# Mutations in a nanobody designed against a Chelativorans DUF982 protein

A helical glutamate, set between another acidic residue and a pair of aromatic rings, marked the binding site on the target, a DUF982 domain-containing protein from unclassified Chelativorans. The binder was a 126-residue nanobody (VHH). Every structure and binding outcome described here was computed, and none was measured.

Target sequence: MNEEQSVQSCFETPVRVAARPGKVREIASPQQAFDFLRTCPVQEGPIYESALEACFTATYDDTAVEDAWRGLKAFAKAHGFLA

Starting nanobody: QVQLVESGGGLVQAGGSLRLSCAASGRTISSYNIGWFRQAQGKEREFVATIYRNDGSTYYTNSVKGRFTISRDDATNTVYLQMNSLKPEDTAIYYCAASPGKRISLIYEVGPYMYWGQGTQVTVSS

Numbering ran sequentially along each chain, without an antibody scheme. In the starting model, target Glu53 formed hydrogen bonds with nanobody Tyr32 (CDR1) and Tyr115 (CDR3). Nanobody Arg27 formed salt bridges with target Glu49 and Glu53, while CDR3 covered target Leu52, Phe56 and Tyr60 and reached Asp61.

All mutations were in the nanobody. Each mutant was built on, and compared with, the working design, meaning the best design up to that point.

## p.Arg103Tyr and p.Tyr113Arg

When p.Arg103Tyr and p.Tyr113Arg were introduced into CDR3, predicted binding became far looser. Arg103 had formed a salt bridge with target Asp61 and rested against Thr63, while Tyr113 had grazed Phe56. The mutant could not be placed reliably on the target, and neither mutation could be blamed individually.

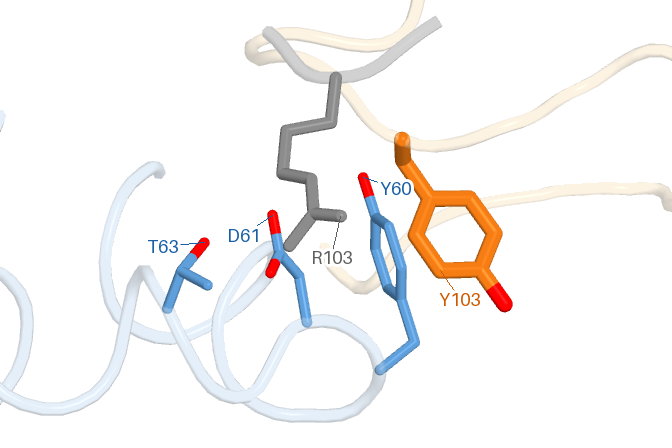
The p.Arg103Tyr mutation, overlaid on the earlier pose near target Tyr60, Asp61 and Thr63, with the old side chain gray, the new one orange and target residues blue. Each close-up shows one of several predicted models, with close polar atoms joined by dashes; the text follows the consensus of the predictions, so the two can differ.

## p.Pro100Ser and p.Tyr115Val

The p.Pro100Ser and p.Tyr115Val mutant was predicted to bind far less strongly. In CDR3, Pro100 had lain against target Glu53 and Phe56, and Tyr115 had hydrogen-bonded to Glu53. No dependable binding geometry emerged. Serine offers less nonpolar surface and valine has no hydroxyl, so either could have contributed.

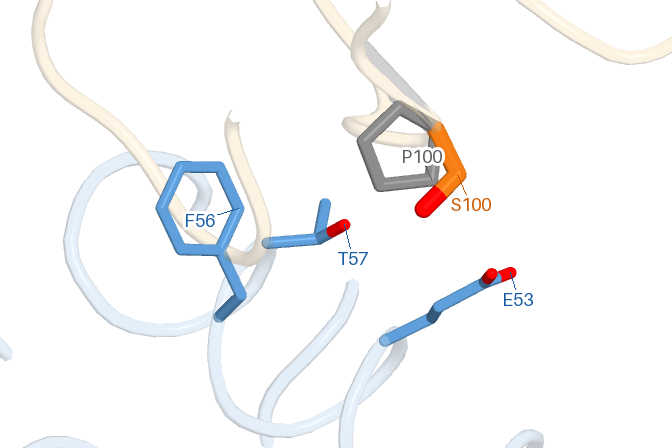
The p.Pro100Ser mutation, overlaid on the earlier pose near target Glu53, Phe56 and Thr57.

## p.Ser99Thr and p.Gly101Pro

Relative to the working design, p.Ser99Thr with p.Gly101Pro was predicted to bind worse. Both CDR3 residues had brushed target Tyr60, and Gly101 also Thr57. The mutant's position was uncertain, but a branched threonine and a rigid proline on either side of Pro100 may have restricted the loop unfavorably.

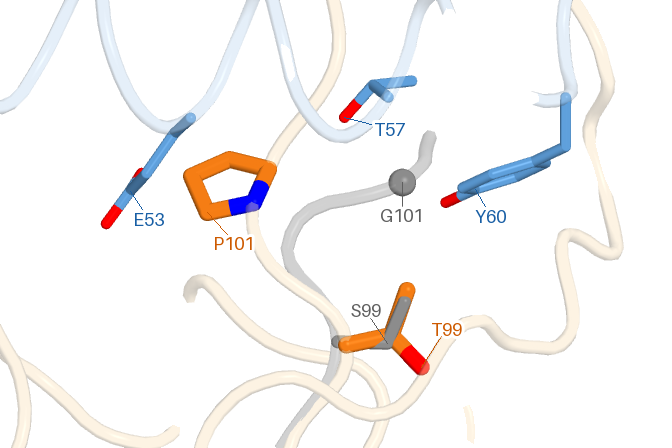
The p.Ser99Thr and p.Gly101Pro mutations, overlaid on the earlier pose near target Glu53, Thr57 and Tyr60.

## p.Pro100Leu and p.Leu106Phe

In the p.Pro100Leu and p.Leu106Phe mutant, predicted recognition of the target was far poorer. Pro100 had met target Glu53 and Phe56, and Leu106, also in CDR3, had met Tyr60 and Asp61. The new complex was too uncertain to assign contacts. Both replacements were hydrophobic but larger, so crowding or an altered loop shape was plausible.

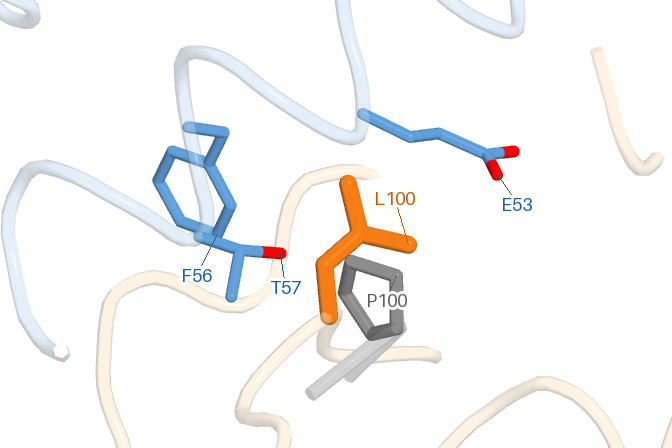
The p.Pro100Leu mutation, shown with target Glu53, Phe56 and Thr57.

## p.Tyr113Phe

The p.Tyr113Phe change greatly hurt predicted binding. It removed only a hydroxyl from a residue that had scarcely reached target Phe56, yet the mutant found no reliable placement. That faint contact did not explain so large an effect.

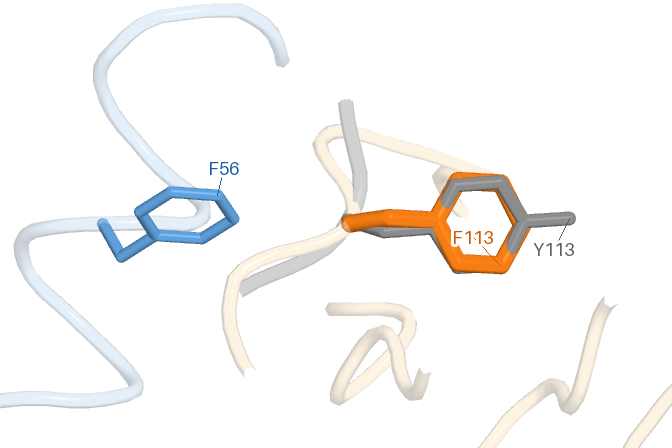
The p.Tyr113Phe mutation, overlaid on the earlier pose near target Phe56.

## p.Val110Pro

Next came p.Val110Pro, which improved predicted binding and entered the working design. Neither residue at this CDR3 position touched the target consistently. Elsewhere, nanobody Gln1, Arg103 and Pro112 lost their packing against target Glu49, Thr63 and Phe56, respectively. Contacts therefore did not explain the gain, although proline may have steadied the loop in a suitable shape.

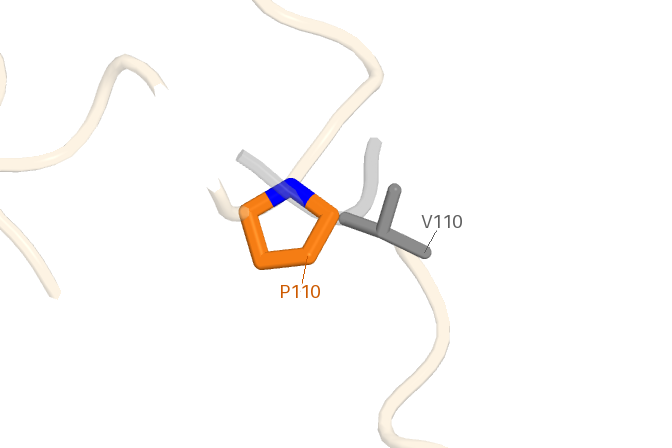
The p.Val110Pro mutation, with no target residue close enough to be drawn.

## p.Tyr52Ser and p.Gly111Arg

When p.Tyr52Ser and p.Gly111Arg were introduced, predicted binding tightened, and both were carried forward. Nanobody position 52, in CDR2, made no steady contact before or after. In CDR3, Gly111 had formed a backbone hydrogen bond to target Tyr60, whereas Arg111 lay against that ring and hydrogen-bonded to Thr59. Arginine's long chain and polar tip suited such a dual role, but the two mutations were not tested separately.

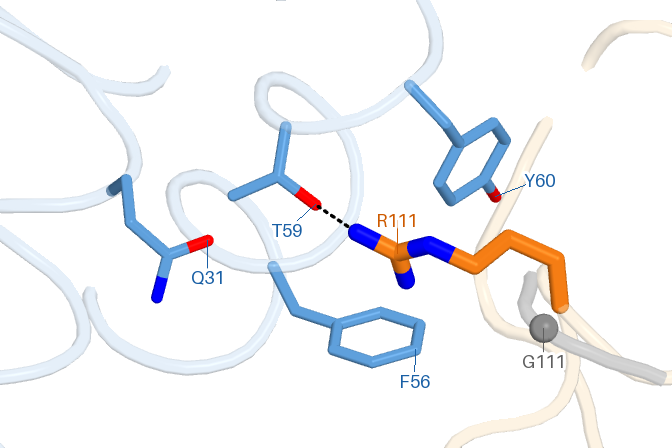
The p.Gly111Arg mutation, shown with target Gln31, Phe56, Thr59 and Tyr60.

## p.Ser99Gly and p.Tyr113Lys

The p.Ser99Gly and p.Tyr113Lys mutant was expected to bind far less strongly. Ser99 and Tyr113 had only skimmed target Tyr60 and Phe56, respectively, and the mutant could not be positioned with confidence. A more flexible backbone, or the exchange of a ring for a charged chain, may have unsettled CDR3.

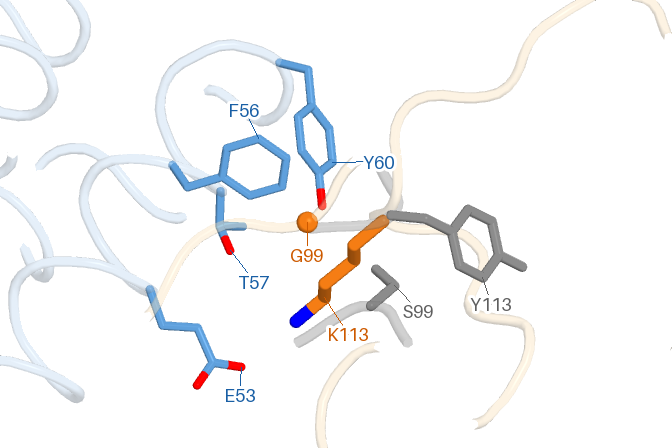
The p.Tyr113Lys and p.Ser99Gly mutations, shown with target Glu53, Phe56, Thr57 and Tyr60.

## p.Tyr113Val

Relative to the working design, p.Tyr113Val was predicted to bind far worse. Valine, like tyrosine, only grazed target Phe56. Nanobody Arg111 lost its hydrogen bond to target Thr59, while Ser99 gained one to Tyr60 and Pro100 settled against Phe56. These shifts elsewhere suggested that the ring at position 113 helped to shape the loop.

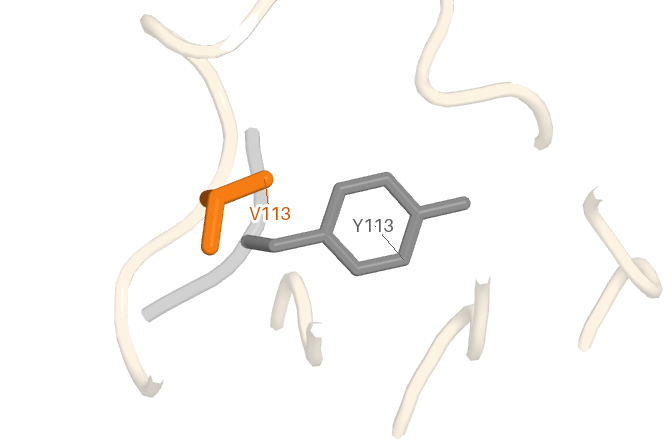
The p.Tyr113Val mutation, with no target residue close enough to be drawn.

## p.Tyr32Arg

In the p.Tyr32Arg mutant, predicted recognition was poorer. Tyrosine had both hydrogen-bonded to target Glu53 and lain against it, whereas arginine supplied only a salt bridge. Nanobody Leu106 and Arg111 lost their links to target Asp61 and Thr59, although Pro100 gained contact with Phe56, and Arg103 with Thr63 and Ala64. A complementary charge apparently could not replace the ring's fit.

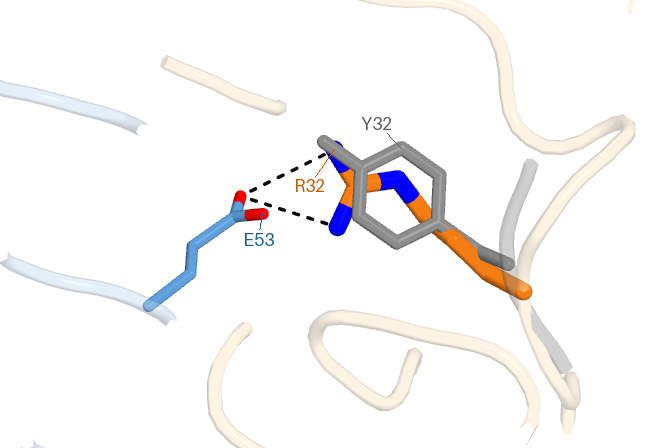
The p.Tyr32Arg mutation, shown with target Glu53.

## p.Ser99Ala and p.Arg103Ser

The combined p.Ser99Ala and p.Arg103Ser change was roughly neutral for predicted binding and was not kept. Ala99 lost serine's faint contact with target Tyr60. Ser103 only brushed Asp61, giving up the salt bridge, and nanobody Leu106 left Tyr60 and Asp61. This edge of the interface seemed to contribute little in this background.

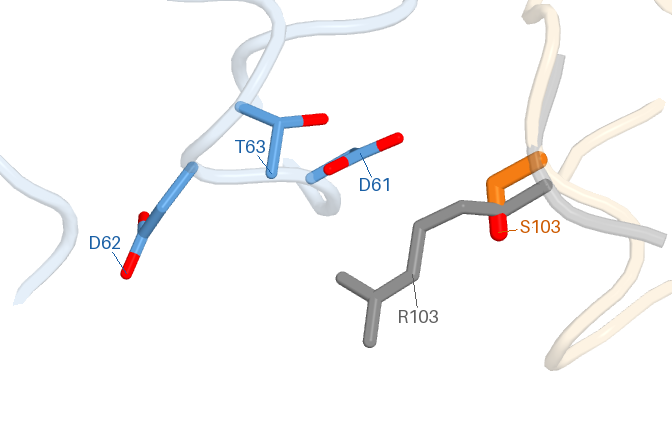
The p.Arg103Ser mutation, shown with target Asp61, Asp62 and Thr63.

## p.Pro112Val

Next came p.Pro112Val, which left predicted binding about the same and was not retained. Valine, similarly small and nonpolar, preserved this CDR3 position's contact with target Tyr60. Nanobody Leu106 lost contact with target Asp61, and Arg111 with Thr59 and Tyr60, which cast doubt on how much those interactions mattered.

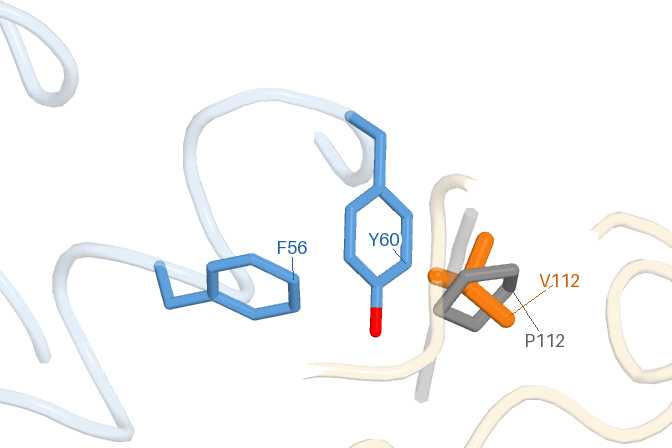
The p.Pro112Val mutation, shown with target Phe56 and Tyr60.

## p.Arg103Lys and p.Tyr113Phe

When p.Arg103Lys and p.Tyr113Phe were introduced, predicted binding held about steady, and the working design was unchanged. Lysine kept the positive charge, along with the packing and salt bridge at target Asp61, and Phe113 still grazed Phe56. Since p.Tyr113Phe had fared very poorly in the starting design, its effect appeared to depend on the surrounding sequence.

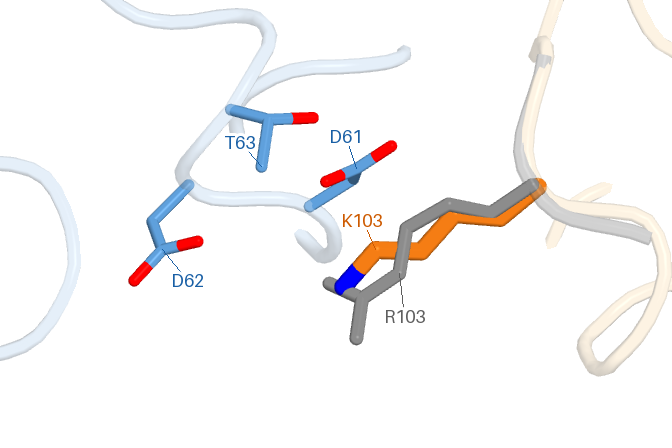
The p.Arg103Lys mutation, shown with target Asp61, Asp62 and Thr63.

## p.Met114Trp

The p.Met114Trp mutant was predicted to bind far less strongly. Met114, in CDR3, had fitted against target Leu52, Glu53 and Phe56. Tryptophan kept Phe56 and reached Phe34 but lost Leu52 and Glu53. Its broad, rigid ring was probably unable to settle against the helix as methionine had.

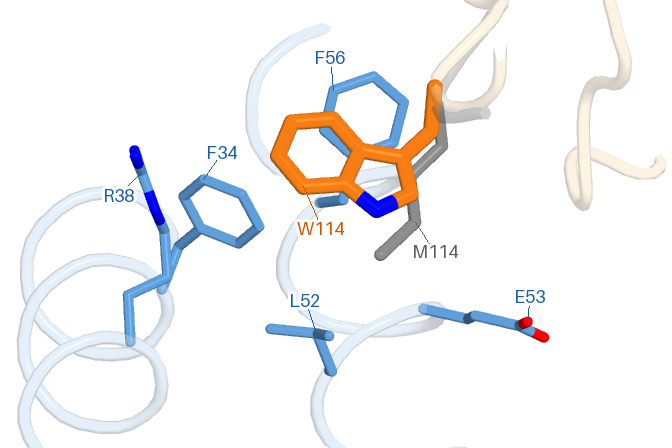
The p.Met114Trp mutation, shown with target Phe34, Arg38, Leu52, Glu53 and Phe56.

## p.Tyr32Ser and p.Ser99Gly

Relative to the working design, p.Tyr32Ser with p.Ser99Gly was expected to bind far worse. Ser32 no longer reached target Glu53, and Gly99 lost the light contact with Tyr60. Nanobody Tyr115 and Gln1 also lost their hydrogen bonds to target Glu53 and Glu49, although Pro100 gained contact with Phe56. Disruption around Glu53 was a likely cause, but glycine may have contributed.

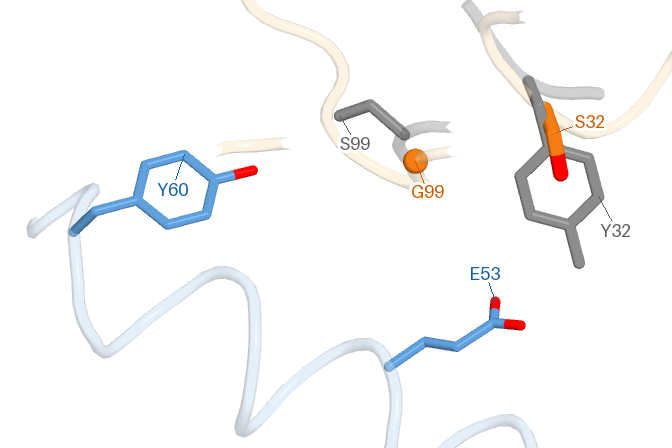
The p.Tyr32Ser and p.Ser99Gly mutations, shown with target Glu53 and Tyr60.

## p.Ser99Lys and p.Tyr113Phe

In the p.Ser99Lys and p.Tyr113Phe mutant, predicted recognition was poorer. The new residues still only skimmed target Tyr60 and Phe56, while nanobody Arg103 and the Pro112 backbone gained hydrogen bonds to target Thr63 and Tyr60. Contacts did not account for the decline. Because Phe113 had been tolerated alongside Lys103, the long, charged Lys99 was the likelier cause.

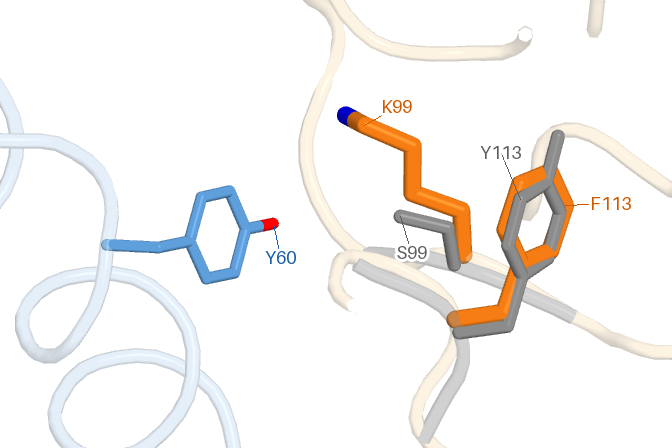
The p.Ser99Lys and p.Tyr113Phe mutations, shown with target Tyr60.

## p.Ser105Asp and p.Met114Leu

The combined p.Ser105Asp and p.Met114Leu change helped predicted binding, and both mutations joined the working design. CDR3 position 105 had no steady contact in either form. Leu114 kept target Leu52, Glu53 and Phe56 and added Phe34. Nanobody Pro100 also gained contact with target Phe56, while Leu106 left Asp61. Compact, branched leucine plausibly filled this largely hydrophobic patch better, although its effect was not isolated from that of Asp105.

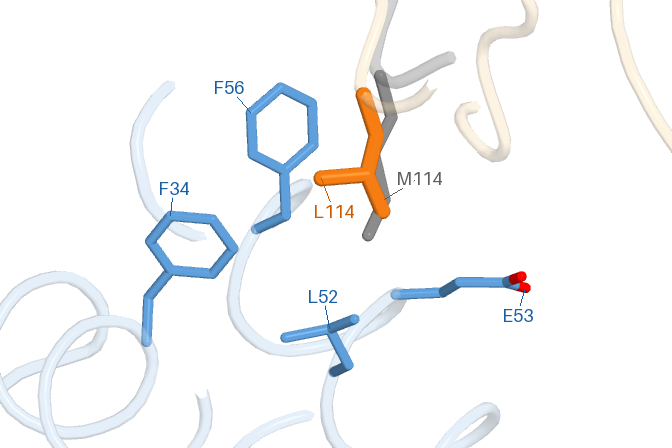
The p.Met114Leu mutation, shown with target Phe34, Leu52, Glu53 and Phe56.

## p.Ile29Val and p.Asn54Ile

Next came p.Ile29Val and p.Asn54Ile, which left predicted binding essentially unchanged and were not kept. These positions, in CDR1 and CDR2, made no consistent contact with the target before or after mutation, in keeping with the neutral result.

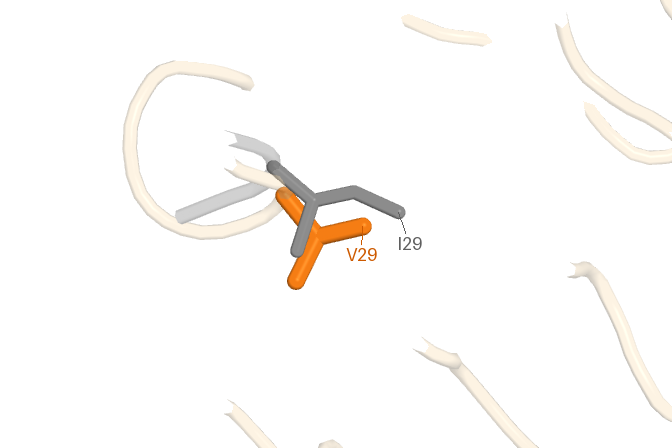
The p.Ile29Val mutation, with no target residue close enough to be drawn.

## The resulting design

The best design overall carried p.Tyr52Ser, p.Ser105Asp, p.Val110Pro, p.Gly111Arg and p.Met114Leu. It was predicted to bind far better than the starting nanobody, and its interface was modelled with confidence.

Final nanobody: QVQLVESGGGLVQAGGSLRLSCAASGRTISSYNIGWFRQAQGKEREFVATISRNDGSTYYTNSVKGRFTISRDDATNTVYLQMNSLKPEDTAIYYCAASPGKRIDLIYEPRPYLYWGQGTQVTVSS

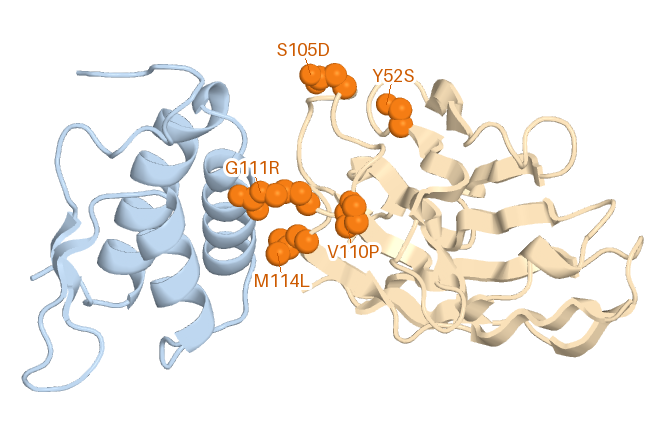
The whole final complex, with the target pale blue, the nanobody pale orange and the side chains that differ from the start as orange spheres.

## What the predictions favored

At target Glu53, the predictions favored tyrosines at nanobody positions 32 and 115, each offering a hydroxyl and a ring. Nanobody Arg27 paired with Glu49 and Glu53, and the Gln1 backbone bonded to Glu49, though neither position was varied. The patch formed by target Phe34, Leu52 and Phe56 was best served by a medium-sized aliphatic residue, Leu114, with Pro100 also against Phe56.

Target Tyr60 accepted proline or valine at nanobody position 112, with Leu106 and Arg111 alongside and the latter bonded to the Thr59 backbone. Target Asp61 paired with arginine or lysine at position 103, although that salt bridge appeared dispensable. Among residues with little or no target contact, the predictions favored proline at 110, an aromatic ring at 113 (most reliably tyrosine), and serine or alanine at 99.

The predictions argued against tryptophan at 114, valine at 113 and arginine at 32. Mutants that replaced Pro100 or Tyr115, shortened Tyr32, placed proline at 101, or put glycine, threonine or lysine at 99 also fared poorly, though always with a second mutation present. Overall, the models favored preserving the tyrosines around target Glu53 and the shape of CDR3 while fitting a moderately sized side chain to the hydrophobic patch.